Antibody Fv variants against oxalate decarboxylase OxdC

Target, oxalate decarboxylase OxdC from Eubacteriales: MIKRKDELTKVVGPIEGGKGEISRELLIEGDELQNKAKVFAKLTVPVGASVGLHEHTDDYEVYYILSGKGKVLDNGEVVEVGAGDVVYAIDTEHYIENSGDEDLVFLAVIVNL

Starting Fv: VH: QVQLQESGPGLVKPSETLSLTCTVSGFSVKHKSFHWVRQAPGKGLEWLGVIYHGGKTRYNTPFTSRLTISVDTSKNQFSLKLSSVTAADTAVYYCARLRLLSDPHWGQGTLVTVSS VL: EIVLTQSPDFQSVTPKEKVTITCRASQSIDGMLHWYQQKPDQSPKLLIKHATSLASGIPSRFSGSGSGTDFTLTINSLEAEDAATYYCQQGSLSPYTFGQGTKLEIK

The predicted pose of the binder on its target:
Amino acid sequence: MIKRKDELTKVVGPIEGGKGEISRELLIEGDELQNKAKVFAKLTVPVGASVGLHEHTDDYEVYYILSGKGKVLDNGEVVEVGAGDVVYAIDTEHYIENSGDEDLVFLAVIVNL
Amino acid sequence: QVQLQESGPGLVKPSETLSLTCTVSGFSVKHKSFHWVRQAPGKGLEWLGVIYHGGKTRYNTPFTSRLTISVDTSKNQFSLKLSSVTAADTAVYYCARLRLLSDPHWGQGTLVTVSS
Amino acid sequence: EIVLTQSPDFQSVTPKEKVTITCRASQSIDGMLHWYQQKPDQSPKLLIKHATSLASGIPSRFSGSGSGTDFTLTINSLEAEDAATYYCQQGSLSPYTFGQGTKLEIK
Repeated sequence: MIKRKDELTKVVGPIEGGKGEISRELLIEGDELQNKAKVFAKLTVPVGASVGLHEHTDDYEVYYILSGKGKVLDNGEVVEVGAGDVVYAIDTEHYIENSGDEDLVFLAVIVNL
Repeated sequence: QVQLQESGPGLVKPSETLSLTCTVSGFSVKHKSFHWVRQAPGKGLEWLGVIYHGGKTRYNTPFTSRLTISVDTSKNQFSLKLSSVTAADTAVYYCARLRLLSDPHWGQGTLVTVSS
Repeated sequence: EIVLTQSPDFQSVTPKEKVTITCRASQSIDGMLHWYQQKPDQSPKLLIKHATSLASGIPSRFSGSGSGTDFTLTINSLEAEDAATYYCQQGSLSPYTFGQGTKLEIK
């Protein structure tokens, strides 16, 4: 099955109590996730926006940064990330905020444990 | 129900290594983070360090040269070793699972006395 | 390192009265502050998480407020069993730190 870019479900709104509104393109969704994952999406975080602080306890989350710059909480430190970097959050709380002057774009996947 | 319980010697001689174990029940220690906190008699709480998933550790600055935190997944335990102890290391030692958004879990604490 | 400074260090209080304990952080921690109660020979017990949220099983007479650097724990009608030492704690930035404690006694 091929999903065309123009046919992907798009959702816009605040995420996890963060700042501003985040665009999500759902790459696979619903039954396609096979109850193995919760999220498989491409997120666009505008300048000044963020995904708010949230936790993972029975899943893990991976961000693969496609473009832009972000700040994340990593093991008690605020760390900057950019294109090509991977954020891996298991058994932790984290957030990501746009720290650059362009859109922050990343793939987000939440996998069930 | 998650439970944490400290175990180890209650008396340690000066200059020796203090060694404690925390036994975890109710879930696996694998891929989880755990903390050690201590409290000297009549004093406040002092965070010692954490072991994160994957085995990475972070220690409070005064302890970086003396403290080792490790995990044994086969026994569902994590451990503390504090080398070169003095009377200043006499305290109640707690193992804990500390969280930002959800409720924490604390062990009952175990008193370790450093004395000749 | 983030220093948490509590006030007062000690307070003797009458039952049914309102008690206020403050905690000031040396730099902003947003809302990432917790309040603990500790009675003699017991582990710390979480009262308030994330500055304002009541922990599981905690009576509604306890409340928390504040953000940034200035935080307050309030006990709106003190009960005898509330005699304890209270600590604020931050875990947003390493190293995790505690306030020095506030001891409450009942008159």

Binder residues carry H: or L: for the heavy or light chain, while target residues have no prefix. Numbering is sequential along each chain. Nothing is measured in a laboratory: the structures and the effects of mutations are all computed predictions.

The site spans strands and loops and is strongly acidic. E55, D91 and E93 face CDR-H3, with L53 and H54 offering packing surface alongside. I90 meets CDR-H1 and CDR-H2, and the stretch from N75 to E77 meets CDR-H2 and CDR-L3. Each trial is compared with the baseline, the best design so far, and its mutations are kept only where stated.

1. Relative to the starting baseline, H:L100R is predicted to bind far worse. This CDR-H3 leucine rests against E93 and hydrogen-bonds to it through the backbone. Arginine might seem a natural partner for glutamate, but the variant cannot be placed reliably on the target. The position may need a compact, nonpolar shape more than a complementary charge.

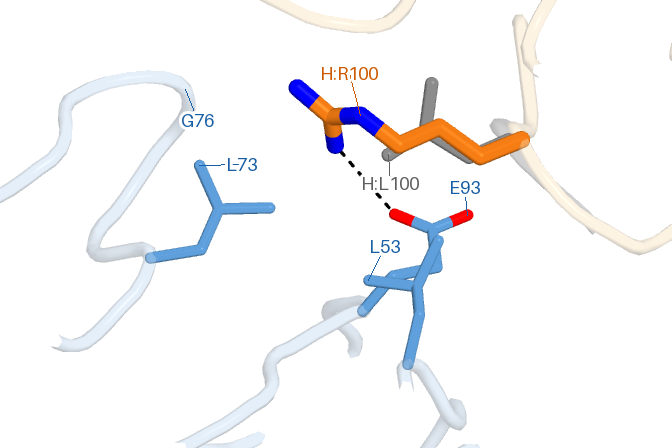
H:L100R near L53, L73, G76 and E93, with the old side chain gray, the new one orange and target residues blue. The close-ups each come from a single predicted structure, whose polar contacts are dashed; the discussion ignores those that don't recur across predictions.

2. H:Y52Q/H:R99D seems to hurt predicted binding severely. H:R99 forms salt bridges with E55, D91 and E93, while H:Y52 in CDR-H2 lies against N75 and hydrogen-bonds to its backbone. No dependable complex emerges without them. Aspartate probably repels the acidic cluster, although the tyrosine's loss may also contribute.

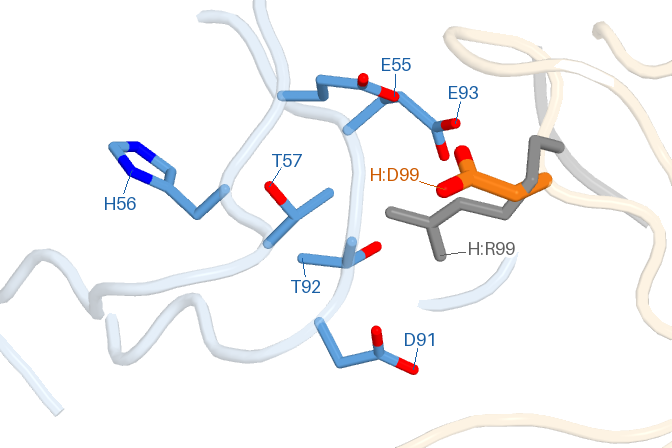
H:R99D near E55, D91 and E93, with the variant overlaid on the earlier pose.

3. The binder with H:S102R/L:S94H is predicted to underperform the baseline by a wide margin. H:S102 hydrogen-bonds to E55, and L:S94 pairs backbone to backbone with G76. The variant's placement is uncertain. Either larger side chain could crowd a closely fitting spot.

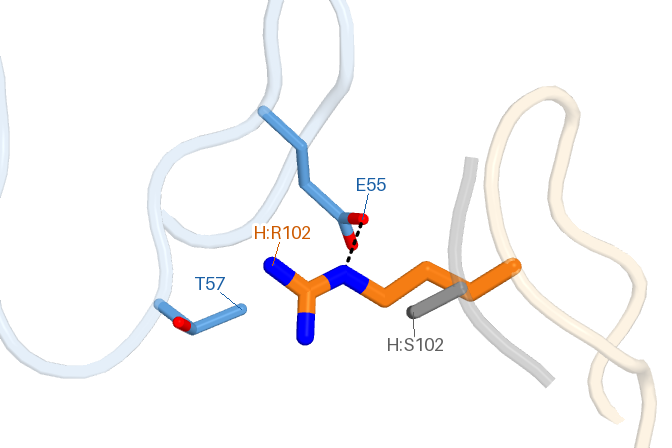
H:S102R beside E55 and T57.

4. The L:S94I variant's modelled engagement with the target likely intensifies. This CDR-L3 residue keeps its backbone hydrogen bond and packing with G76, and now also reaches E77. The branched side chain plausibly gains by covering the carbon portion of that glutamate. L:S94I joins the baseline.

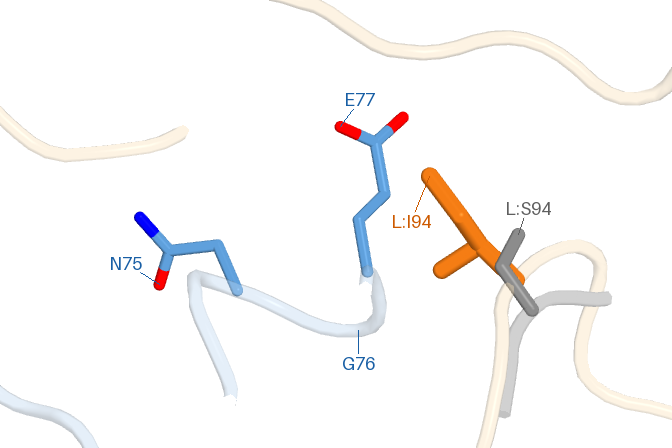
L:S94I beside N75, G76 and E77.

5. The binder is altered by H:H31K/H:L101Y, and its predicted grip loosens. H:H31 packs against I90, whereas lysine only grazes D91. H:L101 fits against L53, H54 and E93; tyrosine instead lies against H54 and E55, with hydrogen bonds to L53 and E55. The binder shifts, H:Y52 trades its N75 hydrogen bond for one to E93, and H:R58 loses its salt bridge to E77. The bulkier ring may drive this rearrangement, but neither mutation is tested alone.

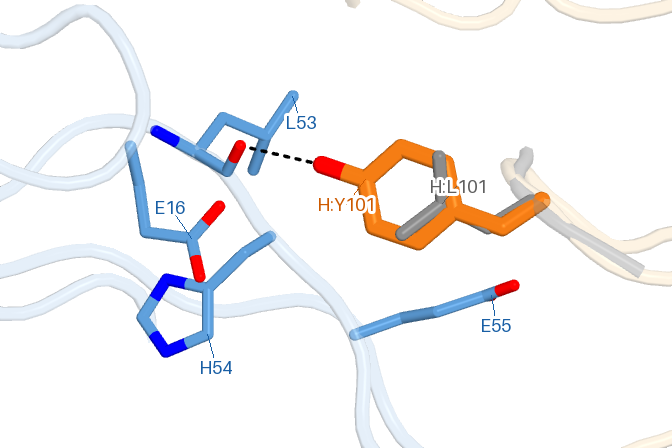
H:L101Y near L53, H54 and E55, with the old binder overlaid on the new pose.

6. Relative to the baseline, H:R58N/L:L93G is expected to bind far worse. Neutral, shorter asparagine cannot replace the salt bridge from CDR-H2 to E77, and L:I94 also loses its contact with E77. L:L93 only brushes the target, but glycine there could make CDR-L3 more flexible, so both mutations may bear a cost.

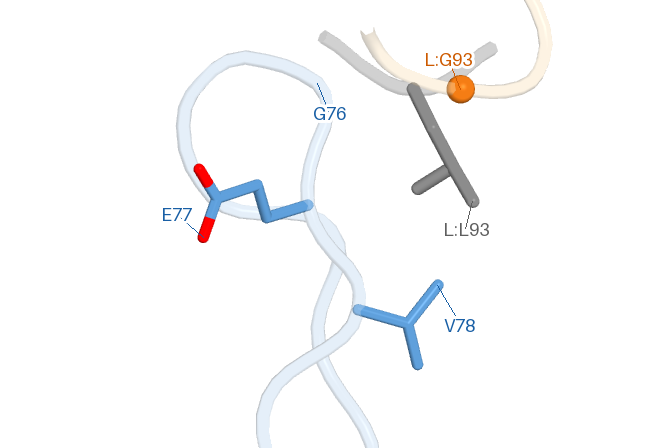
L:L93G beside G76, E77 and V78.

7. L:Y96F seems not to matter for predicted binding. The CDR-L3 tyrosine scarcely reaches G76, and phenylalanine makes no lasting contact, so the hydroxyl appears dispensable. Packing between H:H53 and Y88 also disappears without evident penalty. The baseline keeps tyrosine.

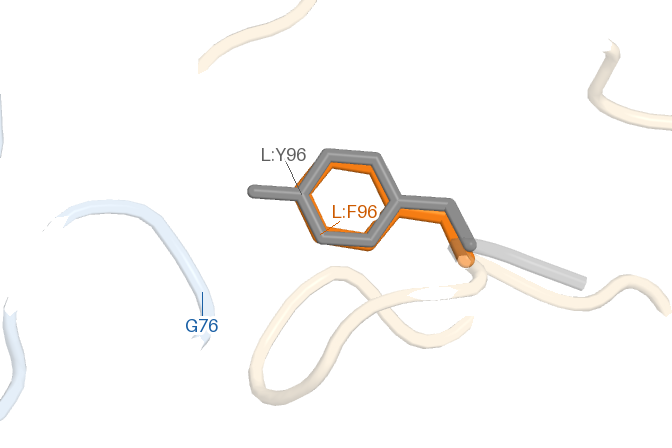
L:Y96F beside G76.

8. The binder with H:K32W/H:L101S is predicted to fall far short of the baseline. H:K32 in CDR-H1 lies against D91, and H:L101 covers L53, H54 and E93. The variant has no reliable docked arrangement. Added bulk at the first position, lost nonpolar surface at the second, or both could be responsible.

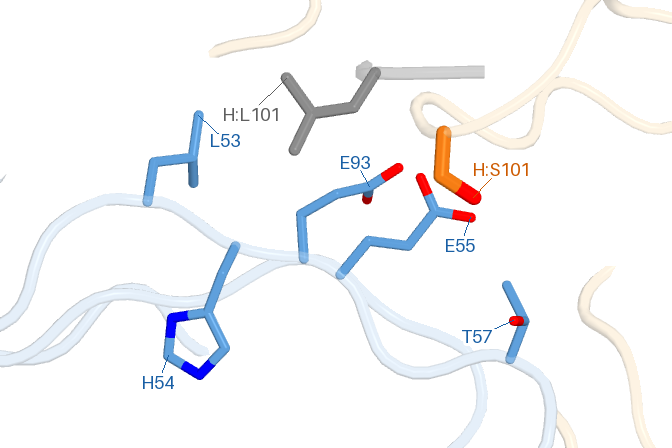
H:L101S near L53, H54, E55 and E93, with the variant overlaid on the earlier pose.

9. The H:Y52L/H:R99H variant's modelled engagement fades sharply, leaving its position unresolved. Leucine lacks the hydroxyl needed to bond with the N75 backbone. Histidine, shorter than arginine and mostly uncharged, is ill suited to bridging E55, D91 and E93. Merely avoiding a negative charge at H:99 may be insufficient, though H:Y52 again changes with it.

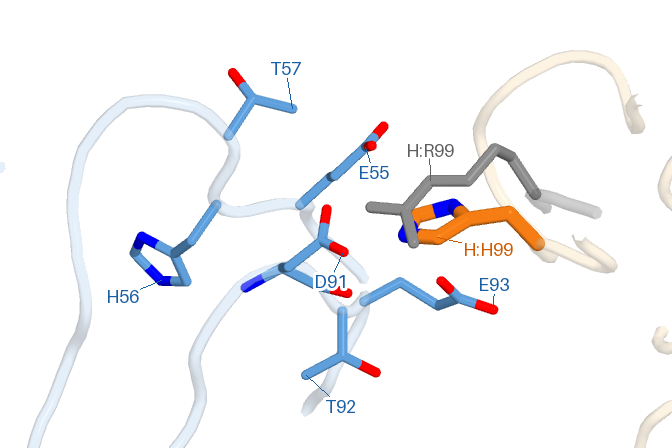
H:R99H near E55, D91 and E93.

10. With H:S33E/H:H53L, the binder's predicted grip weakens. The backbone hydrogen bond from H:33 to D91 survives, and leucine at H:53 still packs against Y88 and I90, though without histidine's hydrogen bond to Y88. Elsewhere, H:R99 loses its E93 salt bridge and H:Y52 its N75 hydrogen bond. A new carboxylate near D91 may unsettle this network, but the two effects cannot be separated.

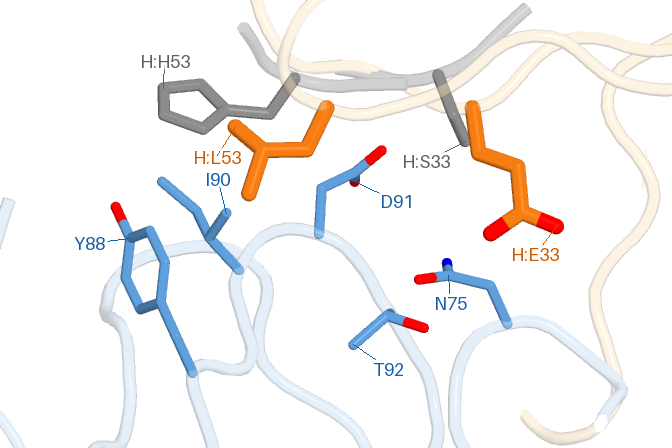
H:S33E/H:H53L near N75, Y88, I90 and D91.

11. Relative to the baseline, H:K32R is predicted to bind about the same. Both long, positive side chains rest against D91, which probably makes them interchangeable here. H:H53 again loses its Y88 packing at no apparent cost. Lysine stays.

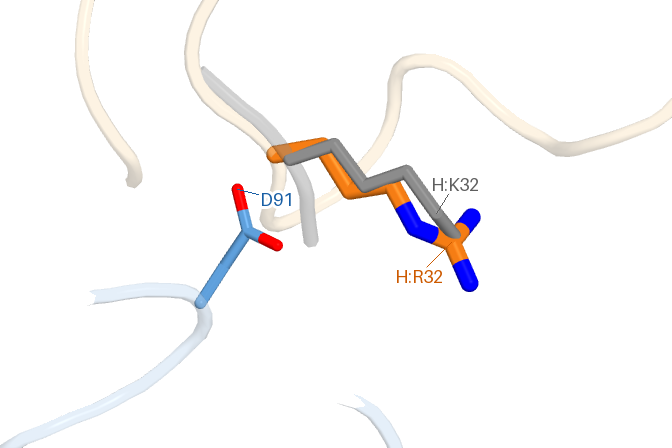
H:K32R beside D91.

12. L:I94S/L:Y96I seems to hurt predicted binding. Restoring serine preserves the G76 backbone bond but gives up that position's packing against E77, while isoleucine at L:96 makes no persistent contact. H:R58 gains packing with E77, evidently too little to compensate. The result agrees with trial 4, although removing the aromatic ring may also matter.

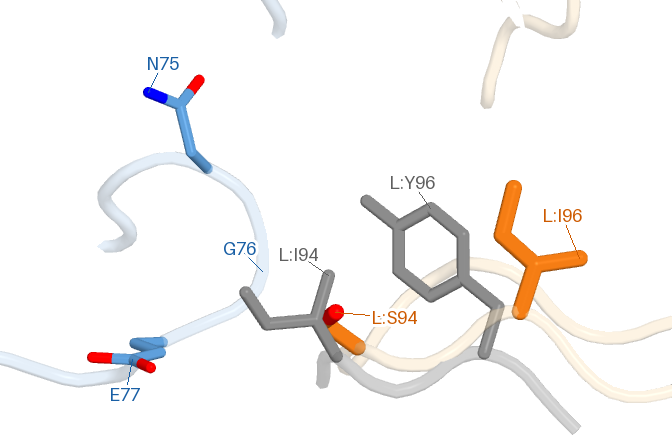
L:I94S/L:Y96I beside N75, G76 and E77.

13. The binder with H:R97K/L:S92G is predicted to outbind the baseline. Lysine retains the salt bridge from CDR-H3 to D91, and glycine, like serine, only skims L73 and G76. H:R99 even loses its packing and backbone-directed hydrogen bond with D91, though it keeps the salt bridge. The contacts do not explain the gain, and neither mutation can be credited alone. Both join the baseline.

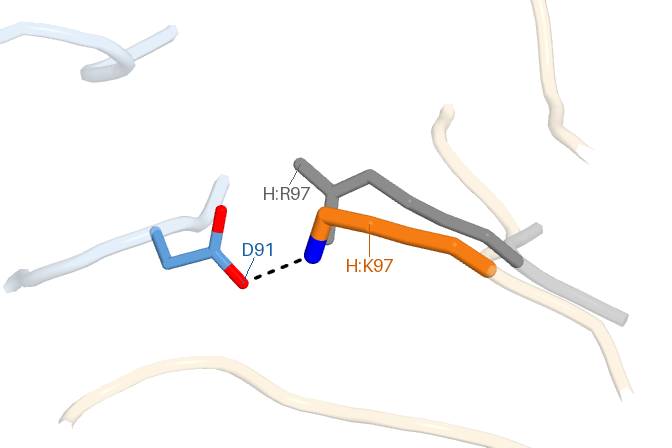
H:R97K beside D91.

14. The H:S102H/L:M32V variant's modelled engagement drops steeply. Histidine still hydrogen-bonds to E55, and L:32 in CDR-L1 remains marginal to the interface. The losses lie elsewhere: the H:R99 salt bridge to E93 and the packing of L:H50 against L53. As in trial 3, a larger residue at H:102 may displace its neighbours, but a second mutation clouds both comparisons.

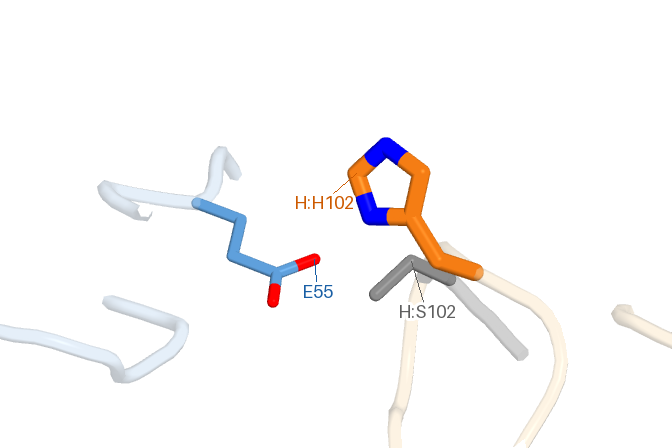
H:S102H beside E55.

15. The binder is altered by H:R99Y/H:L101W, and its predicted grip loosens greatly. No trustworthy placement is found. Tyrosine cannot supply arginine's charge to the acidic cluster, and tryptophan may be too large for the surface that leucine occupies among L53, H54, E55 and E93.

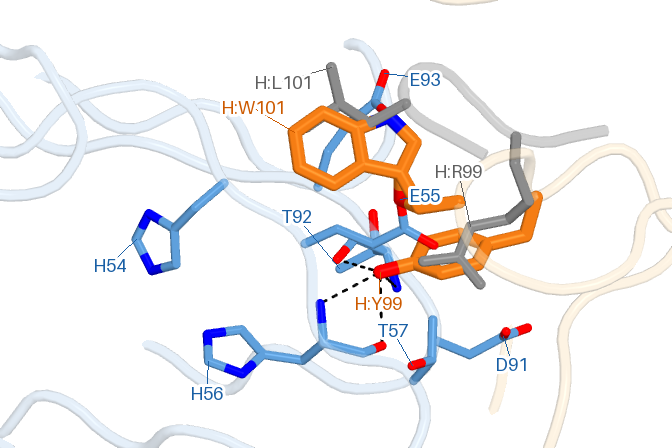
H:R99Y/H:L101W near H54, E55, D91 and E93.

16. Relative to the baseline, H:L101S is predicted to bind far worse. Serine hydrogen-bonds to E55 but abandons the packing against L53, H54 and E93. Its neighbour H:L100 also loses its L53 contact and its backbone bond to E93. This single mutation suggests that new polar bonds cannot replace leucine's nonpolar fit, and it could account for much of the loss in trial 8.

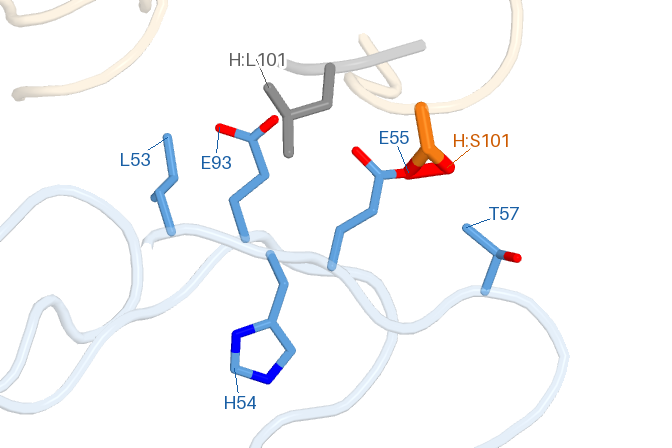
H:L101S near L53, H54, E55 and E93.

17. H:P104S seems to leave predicted binding unchanged. Neither residue makes sustained contact with the target, and CDR-H3 apparently does not depend on proline's rigidity here. The baseline keeps proline.

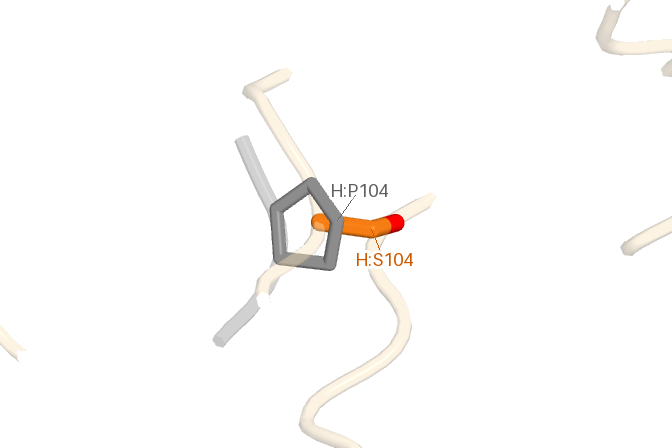
H:P104S, with no target residue close enough to be drawn.

18. The binder with H:Y52D/H:R58N is predicted to underperform the baseline. Aspartate hardly reaches N75, where tyrosine both packs and hydrogen-bonds, and asparagine gives up the E77 salt bridge. As in trial 6, L:I94 also loses E77. H:K56 forms a replacement salt bridge to E77, which may soften the loss.

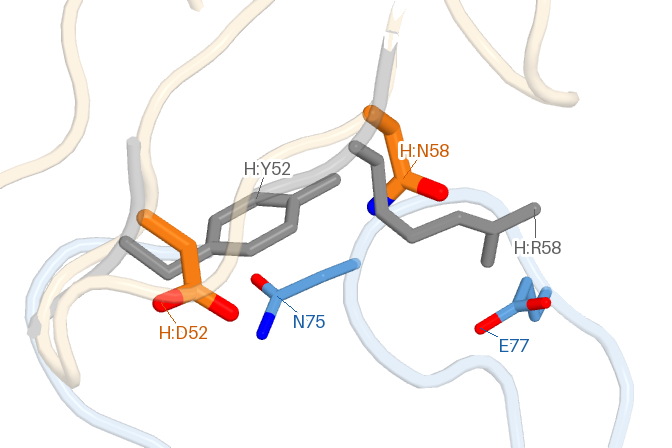
H:Y52D/H:R58N beside N75 and E77.

The best design is that of trial 13, carrying H:R97K/L:S92G/L:S94I. It is predicted to bind far better than the start, with moderate confidence in its modelled interface.

Final Fv: VH: QVQLQESGPGLVKPSETLSLTCTVSGFSVKHKSFHWVRQAPGKGLEWLGVIYHGGKTRYNTPFTSRLTISVDTSKNQFSLKLSSVTAADTAVYYCAKLRLLSDPHWGQGTLVTVSS VL: EIVLTQSPDFQSVTPKEKVTITCRASQSIDGMLHWYQQKPDQSPKLLIKHATSLASGIPSRFSGSGSGTDFTLTINSLEAEDAATYYCQQGGLIPYTFGQGTKLEIK

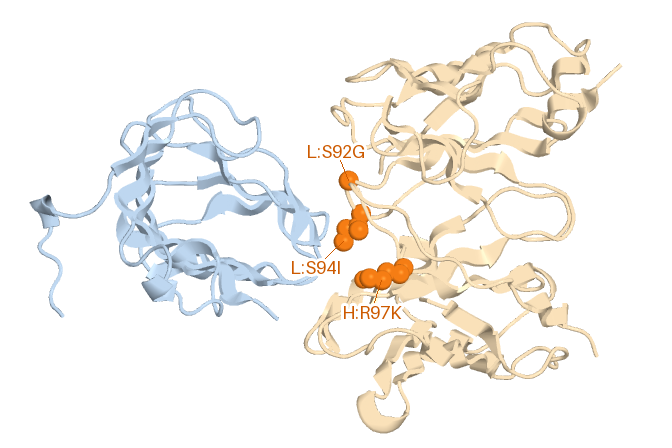
The final complex, with the target pale blue, the binder pale orange and the side chains that differ from the start as orange spheres.

For this target, the predictions favor a CDR-H3 that combines positive charge with closely fitted nonpolar side chains. Arginine at H:99 spans E55, D91 and E93, and a basic residue at H:97, lysine in the best design, adds a bridge to D91. The leucines at H:100 and H:101, which cover L53 and E93, have direct support from single mutations. A small serine at H:102 appears to suit E55.

Around this core, the predictions favor tyrosine at H:52 against N75, arginine at H:58 against E77, and isoleucine at L:94 across G76 and E77. Histidines at H:31 and H:53 cover I90, and H:32 accepts lysine or arginine. They disfavor arginine at H:100 and serine at H:101. On the weaker evidence of paired mutations, they also disfavor removing the charge at H:99 or H:58, enlarging H:101 or H:102, and adding an acid near D91.